Designing a Minibinder Against a Chloroflexota Response Regulator

The target is a response regulator transcription factor from a Chloroflexota bacterium, possibly a single domain of the full protein. Its site combines helical surfaces with an adjoining loop, and presents aromatic, aliphatic and charged side chains.

Target sequence: MRKARQEEEAVNQGRLEFKDLVIDLNERRVFHDSSEVLLTHTEFDLLAFLASNAGKVLSREKILNHVWGYEYPIETRVIDVHIRNLRRKIEQDPSHPFFILAVPGIGYRFTSAGKLG

Starting sequence of the 73-residue binder: SIVKEILKKLGPKDDKPKKAKLVVDVNGKEVPFFVEYYKKDNKIKIFIDVDDEKLDDKTVDELSKAFDKFLRQ

Backbone model:
Amino acid sequence: MRKARQEEEAVNQGRLEFKDLVIDLNERRVFHDSSEVLLTHTEFDLLAFLASNAGKVLSREKILNHVWGYEYPIETRVIDVHIRNLRRKIEQDPSHPFFILAVPGIGYRFTSAGKLG
Amino acid sequence: SIVKEILKKLGPKDDKPKKAKLVVDVNGKEVPFFVEYYKKDNKIKIFIDVDDEKLDDKTVDELSKAFDKFLRQ
């Protein structure tokens, strides 16, 4: 087993960095400007899914299925409510978000701008 | 899941939307959730009867917990 290379790849895959936001997927911790941001389990799962797919538009159905595990065509505002909570916790100005961007009529996208590494 | 159990309880198919109300307890608050099944579209709608964009942050935080409890159980 190539332990050193596997550890580096795991650290790179387990850590997402964007401008002043760091998401540690392995420890399930989030930091903004080096200060830890406390998230619920659902908030972390949602953030991690969006950030792991930075730059891609994720449909509401895809987000619902991934984060909440539902396979049915469900219309609900649960995603929007959790996005509002996330924005309040990680955005400098939640009314003009930098990280989590709405794609009207489709879903959400996490910024690829400011991604480090 | 609780959504699948709701669908089983909505009874025989007809042309009218099937509706159910479920109350979820979140930290001592009863939060009513409305489930509607639209046979023609094979679609489920789950909502609360408030405009969440006009609610304060504390209330939205409670709603997010209620949604999560409802959907994950």

At the outset, the binder's third strand pairs with the target loop at Pro73 and Glu75, while its second helix runs across target Val78, His82, Arg84 and Arg88. All structures here are computed, and the effect of each sequence change is inferred from a predicted interface rather than measured. Each round alters the incumbent, the best design so far. Replacements are always in the binder.

1. What p.Ile44Gln, p.Lys45Ile and p.Glu53Tyr do together is sharply reduce predicted binding. In the starting design, binder Ile44 on the third strand lies against target Tyr72 and Ile74, its neighbour Lys45 grazes target Glu75, and loop residue Glu53 forms a salt bridge with target Arg77. The replacements make a hydrophobic contact polar and remove charges complementary to the target. The variant cannot be placed reliably, so its contacts are unknown.

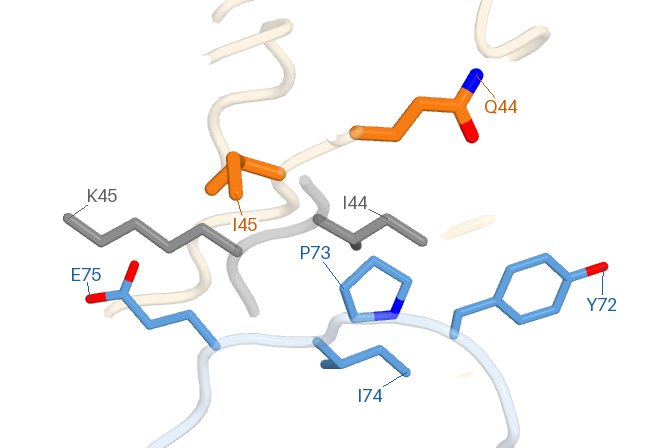
The p.Ile44Gln and p.Lys45Ile variant laid onto the earlier pose near target Tyr72 to Glu75, with old side chains gray, new ones orange and target residues blue. Here and below, any dashes link polar atoms that lie close in one sampled model; the description keeps to bonds found in a majority of the models.

2. Modelled with the target, the variant carrying p.Ile44Thr and p.Arg72Met appears a much weaker binder. Binder Arg72, just beyond the second helix, makes a salt bridge to target Asp45, hydrogen-bonds to target Thr42 and the Val67 backbone, and rests on target Trp68. Methionine cannot reproduce those polar interactions, while threonine makes strand position 44 less hydrophobic. Either loss could explain why no dependable pose emerges.

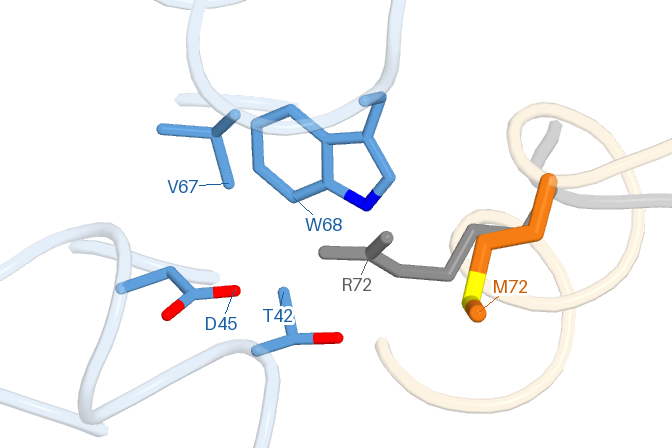
The p.Arg72Met replacement beside target Thr42, Asp45, Val67 and Trp68.

3. The combination of p.Ile46Leu, p.Asp57Glu and p.Leu71Ile is likely, relative to the incumbent, to be highly detrimental to binding. Binder Ile46 pairs its backbone with target Glu75 and touches Ile74. On the binder's second helix, Asp57 bridges to target Arg84 and Arg88, and Leu71 nestles among target Trp68, Tyr70 and Val78. Each replacement preserves chemical character, yet the pose becomes uncertain, suggesting that shape or reach matters at one or more of these positions.

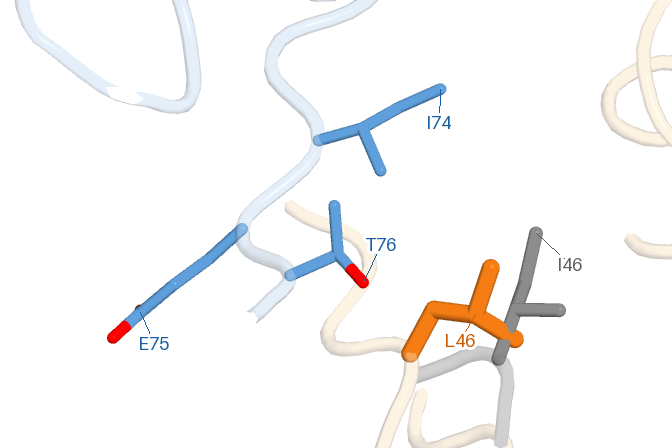
The p.Ile46Leu replacement beside target Ile74, Glu75 and Thr76.

4. Together, p.Asp57Trp, p.Asp68Leu and p.Leu71Asp badly hurt predicted binding. These changes to the second helix remove the acid facing the target arginines, give up binder Asp68's hydrogen bonds to target Thr42 and Trp68, and put a charge where binder Leu71 meets aromatic rings. Each is a plausible mismatch, and the model offers no trustworthy arrangement to distinguish them.

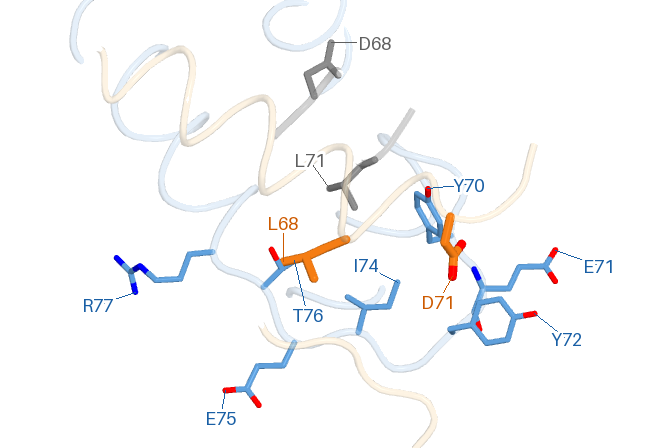
The p.Asp68Leu and p.Leu71Asp variant laid onto the earlier pose, with target Tyr70, Tyr72, Ile74 and Thr76.

5. With p.Val60Met and p.Ser64Gly in place, the binder is predicted to outperform the incumbent. Both lie on the second helix. Binder Val60 touches target Arg84 alone, whereas methionine also reaches Val81 and makes a backbone hydrogen bond to Asn85. Glycine gives up serine's packing on target His82 and its bond to Asn85, but bonds to His82 through its backbone. Binder Leu63 now meets target Val81, suggesting a closer fit that outweighs the lost salt bridges from binder Glu53 to target Arg77 and binder Asp57 to target Arg84. Both replacements are carried forward.

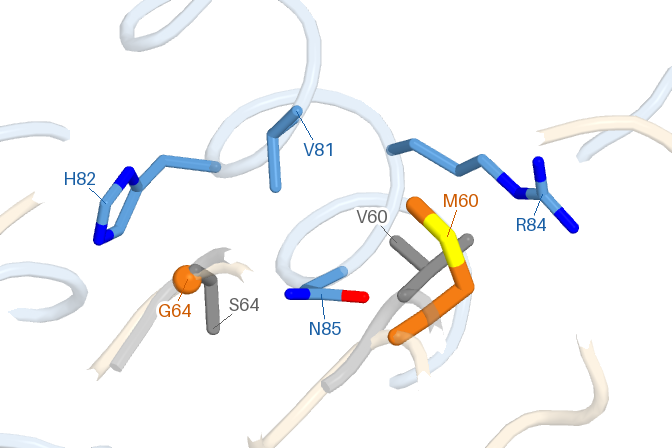
The p.Val60Met and p.Ser64Gly replacements facing target Val81, His82, Arg84 and Asn85.

6. The effect of p.Met60Lys and p.Leu71Trp is a steep fall in predicted binding. Lysine brings a positive charge to the helix position that lies against target Arg84, and tryptophan may crowd the space binder Leu71 occupies among target Trp68, Tyr70 and Val78. With the pose unresolved, both explanations remain conjecture.

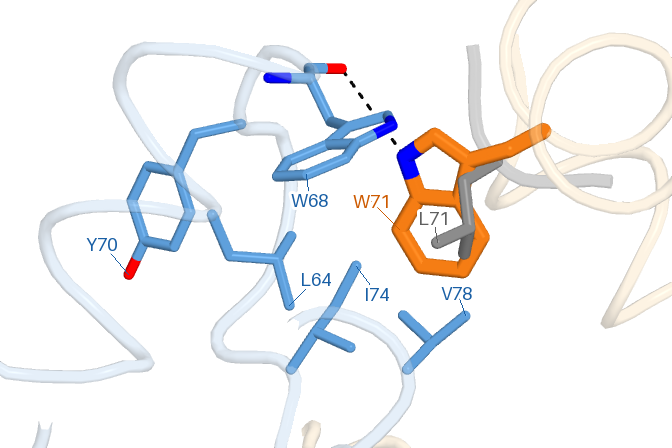
The p.Leu71Trp replacement among target Leu64, Trp68, Tyr70, Ile74 and Val78.

7. The variant with p.Asp52Glu, p.Phe67Tyr and p.Lys69Arg appears in the model to be a stronger binder. At loop position 52, the longer glutamate keeps the salt bridge to target Arg77 and the backbone bond to Arg84, and adds packing against Arg77. On the second helix, binder Tyr67 retains phenylalanine's contacts with target Val78 and Val81 and also reaches Arg77. Position 69 has no consistent contact either way. Fuller engagement of target Arg77 may explain the gain, and all three replacements enter the incumbent.

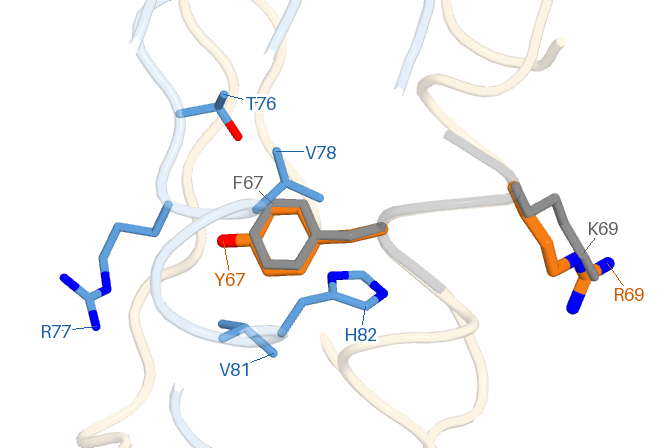
The p.Phe67Tyr and p.Lys69Arg replacements, with target Arg77, Val78, Val81 and His82.

8. Compared with the incumbent, p.Ile44Tyr, p.Lys45Ser and p.Asp68Glu are expected to damage binding severely. The strand acquires a bulky ring beside target Tyr72 and Ile74 and loses the lysine lying along target Glu75. On the helix, binder Asp68 by now hydrogen-bonds to target Thr42, Trp68 and His82, an arrangement that a longer acid may not fit. The model settles on no clear complex.

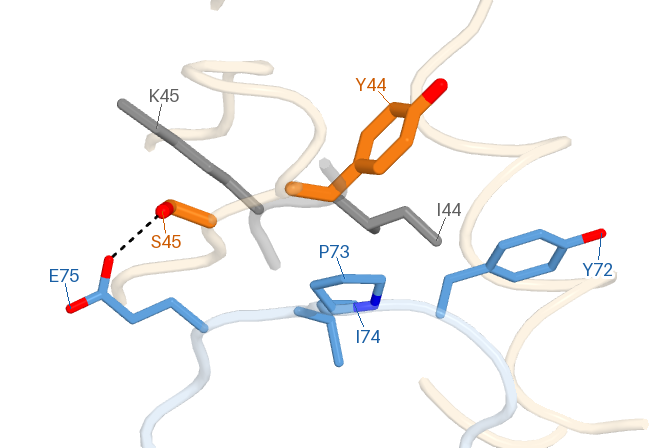
The p.Ile44Tyr and p.Lys45Ser replacements along target Tyr72 to Glu75.

9. Combining p.Asn42Phe, p.Asp57Tyr and p.Gly64Ser greatly harms computed binding. Strand position 42 remains at the fringe, near target Pro73. Binder Tyr57 still lies against target Arg88 but cannot form aspartate's salt bridge. Binder Ser64 recovers its earlier contacts with target His82 and Asn85, at the expense of glycine's backbone bond. The lost charge pair and the extra bulk under the helix are both possible causes.

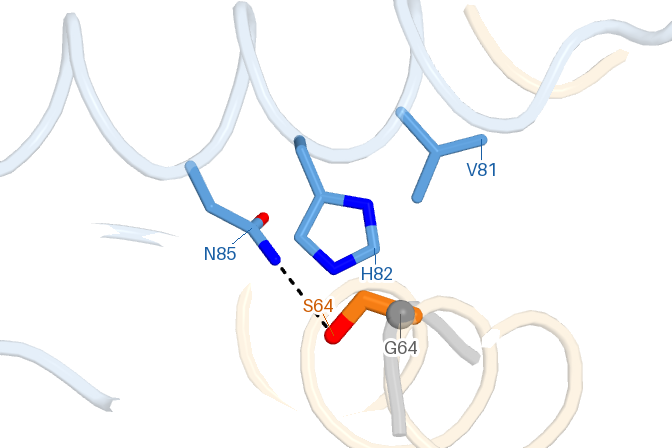
The p.Gly64Ser replacement facing target Val81, His82 and Asn85.

10. Carrying p.Lys45Arg, p.Met60Phe and p.Leu71Tyr, the binder is predicted to underperform the incumbent. Binder Arg45 adds a salt bridge from the strand to target Glu75, and Phe60 keeps methionine's contacts. Binder Tyr71 stays on target Val78, meets Trp68 and hydrogen-bonds to Thr76, but loses leucine's packing and backbone bond with Tyr70. That loss may outweigh the additions, although no replacement is tested alone.

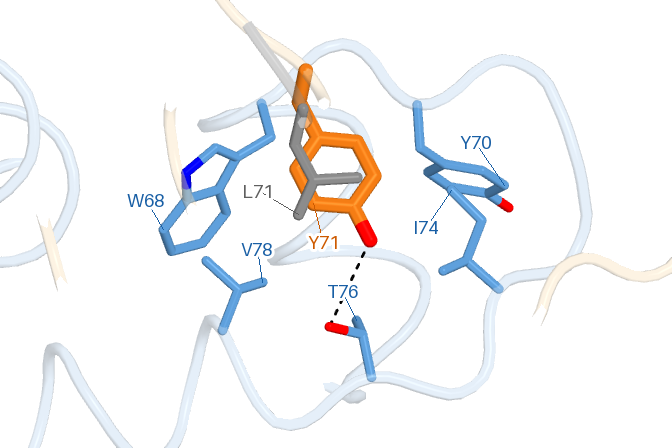
The p.Leu71Tyr replacement among target Trp68, Tyr70, Thr76 and Val78.

11. What p.Ser1Leu, p.Glu52Tyr and p.Met60Asp do is lower predicted binding drastically. They remove the amino-terminal hydroxyl near target Tyr70, the loop acid paired with target Arg77, and the hydrophobic chain covering target Val81. Aspartate might seem a natural partner for nearby target Arg84, but the variant has no credible pose in which to show such a pairing.

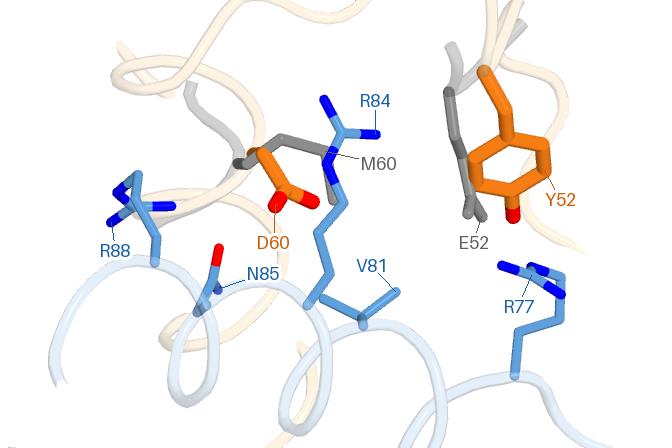
The p.Met60Asp and p.Glu52Tyr variant laid onto the earlier pose, with target Arg77, Val81, Arg84 and Asn85.

12. In complex with the target, the p.Val23Glu, p.Met60Val and p.Tyr67Phe variant is modelled as a weaker binder. Position 23, on the first strand, makes no lasting target contact. The other two restore starting residues: binder Val60 falls short of target Val81, and Phe67 no longer reaches target Arg77. Binder Asp57 also switches its salt bridge from target Arg88 to Arg84. The result fits a benefit from the larger helix residues, though a buried or poorly placed Glu23 could also disturb the fold.

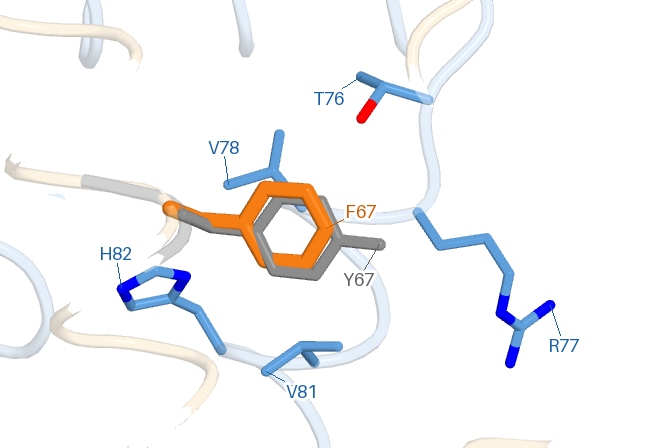
The p.Tyr67Phe replacement beside target Arg77, Val78 and Val81.

13. The pair p.Glu52Asp and p.Tyr67Lys is likely to be very unfavorable for binding relative to the incumbent. The loop acid facing target Arg77 is shortened, and the helix ring covering target Val78 and Val81 becomes a positive chain near that same arginine. No firm pose results. Since earlier designs accommodate Asp52, lysine is the stronger suspect.

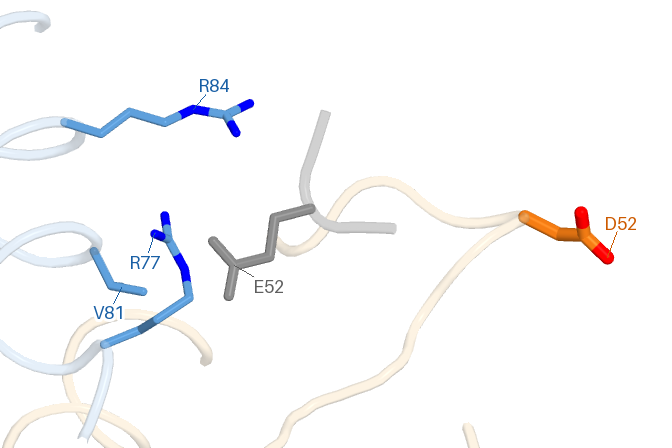
The p.Glu52Asp variant laid onto the earlier pose, with target Arg77, Val81 and Arg84.

14. The p.Lys45Arg and p.Asp68Tyr changes hurt modelled binding heavily. The complex becomes too uncertain to read, although binder Arg45 sits readily against target Glu75 in round 10. Suspicion therefore falls on position 68, where a large ring replaces the compact acid bonded to target Thr42, Trp68 and His82.

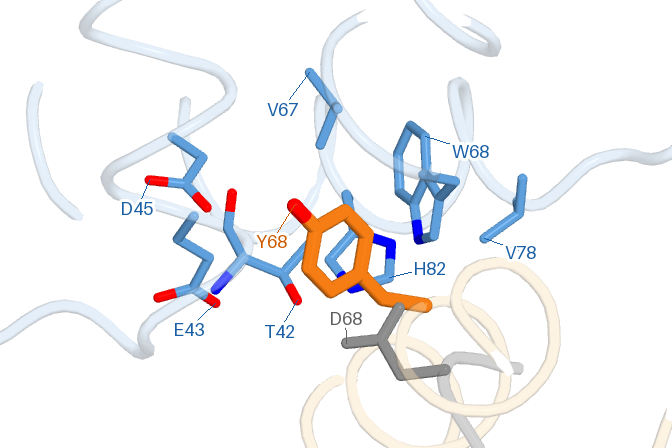
The p.Asp68Tyr variant laid onto the earlier pose, with target Thr42, Trp68 and His82.

15. With p.Phe34Tyr and p.Met60Gln, the binder roughly matches the incumbent in predicted binding. Position 34, on the second strand, has no regular contact with the target. Binder Gln60 keeps the packing on target Arg84 and the backbone bond to Asn85 but loses Val81, and the backbones of binder Glu52 and Leu55 release target Arg84. These losses cost surprisingly little, so a long, neutral chain may suffice at position 60. The incumbent stays.

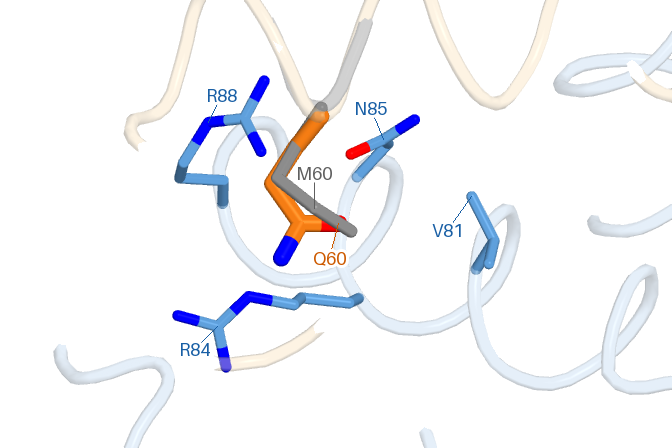
The p.Met60Gln replacement beside target Val81, Arg84, Asn85 and Arg88.

16. The net effect of p.Asn42Ser and p.Leu63Phe is to reduce predicted binding. Strand position 42 remains peripheral, while on the helix phenylalanine only brushes target Val81, which leucine packs against. Binder Lys4 gains contact with target Tyr72, and binder Ser1 loses its bond to target Tyr70. The rigid ring may fit less well than leucine despite its greater size.

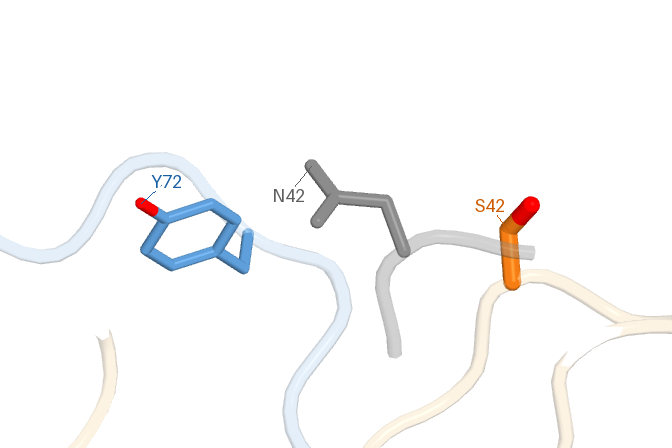
The p.Asn42Ser replacement near target Tyr72.

17. The modelled p.Glu52Asp and p.Asp68Gln variant seems a far weaker binder. Aspartate at loop position 52 is already known to reach target Arg77 in earlier models, which makes position 68 the likelier reason that the pose is indeterminate. Glutamine can hydrogen-bond, but it lacks aspartate's charge and may be too long for the space between target Thr42, Trp68 and His82.

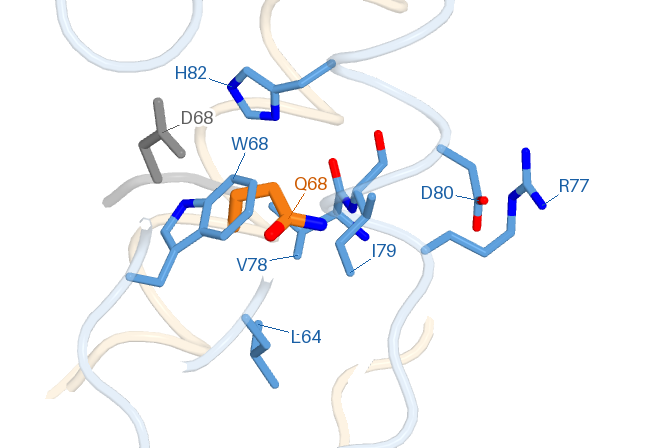
The p.Asp68Gln variant laid onto the earlier pose, with target Trp68, Val78 and His82.

18. Relative to the incumbent, p.Ile44Val and p.Phe70Ile are likely to benefit binding. Binder Val44 preserves the strand's backbone pairing with target Pro73 and Glu75 and its packing on Ile74, while giving up Tyr72. Binder position 70, on the second helix, only skims target Tyr70 before and after. The contacts do not explain the gain. Both replacements are carried forward.

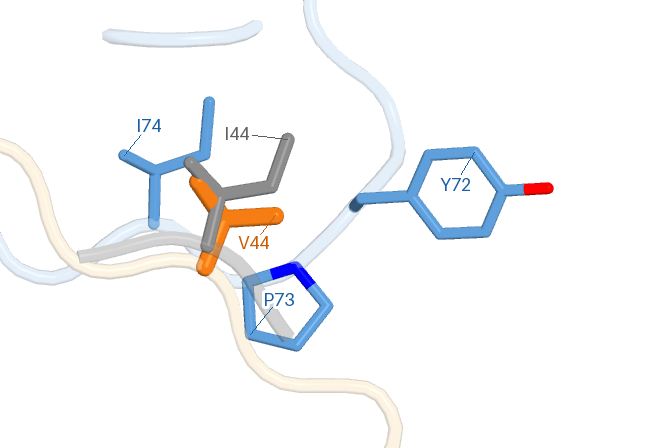
The p.Ile44Val replacement beside target Tyr72, Pro73 and Ile74.

19. Together, p.Lys43Gln and p.Gly64Ile strongly impair predicted binding. Strand position 43 stays marginal. Binder Ile64 presses on target Val81, His82 and Asn85 in place of glycine's backbone bond. Binder Glu52, Glu53 and Asp61 gain contacts, but binder Leu63 leaves target Val81, and the backbone bonds from binder Leu55 to target Arg84 and binder Met60 to target Asn85 disappear. The branched side chain plausibly wedges the helix out of position.

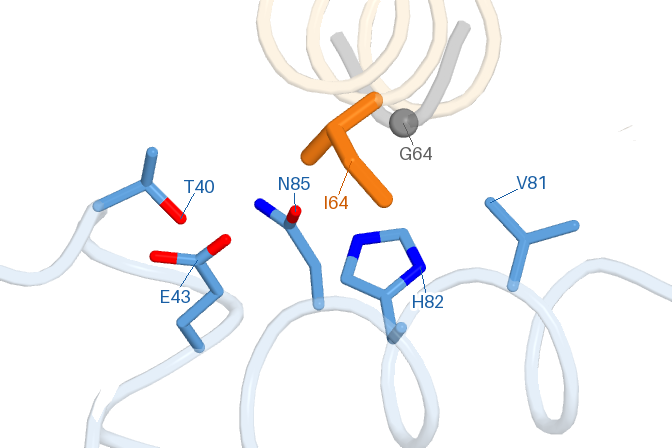
The p.Gly64Ile replacement facing target Val81, His82 and Asn85.

The best design is that of round 18, which has a confidently modelled interface and is predicted to bind far better than the start. It carries p.Ile44Val, p.Asp52Glu, p.Val60Met, p.Ser64Gly, p.Phe67Tyr, p.Lys69Arg and p.Phe70Ile.

Final sequence: SIVKEILKKLGPKDDKPKKAKLVVDVNGKEVPFFVEYYKKDNKVKIFIDVDEEKLDDKTMDELGKAYDRILRQ

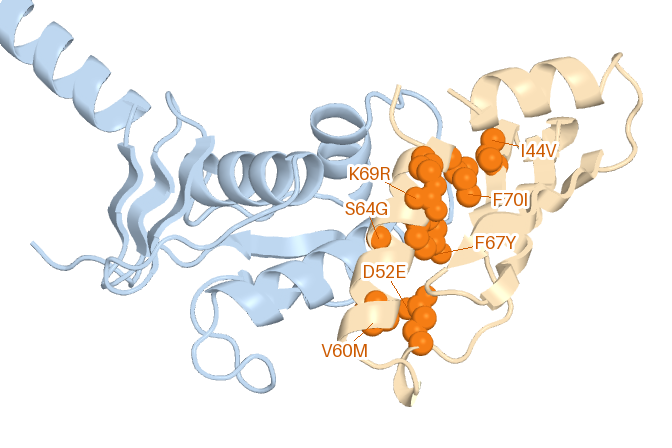
The whole final complex, with the target pale blue, the binder pale orange and side chains that differ from the start as orange spheres.

Because every round combines replacements, the preferences at single positions are inferences. Along the target loop, the predictions favor a paired strand with branched hydrophobic residues at binder positions 44 and 46, both against target Ile74. Target Arg77 and Arg88 are best met by acids, supplied in the final model by binder Glu52 and Asp61, with Asp57 also lying against Arg88.

On the binder's helix, the predictions favor a long, neutral chain at 60 against target Arg84, leucine at 63 on target Val81, and glycine at 64 opposite target His82. An aromatic residue at 67, apparently best as tyrosine, covers target Val78 and Val81, and leucine at 71 fits against target Tyr70 and Val78. Binder Asp68 and Arg72 form the polar anchor around target Thr42, Asp45, Trp68 and His82.

The changes to avoid, judging by the combinations predicted to bind worse, are polar or aromatic residues at binder position 44, charge at 60, any added side chain at 64, positive charge at 67, and departures from Asp57, Asp68, Leu71 or Arg72.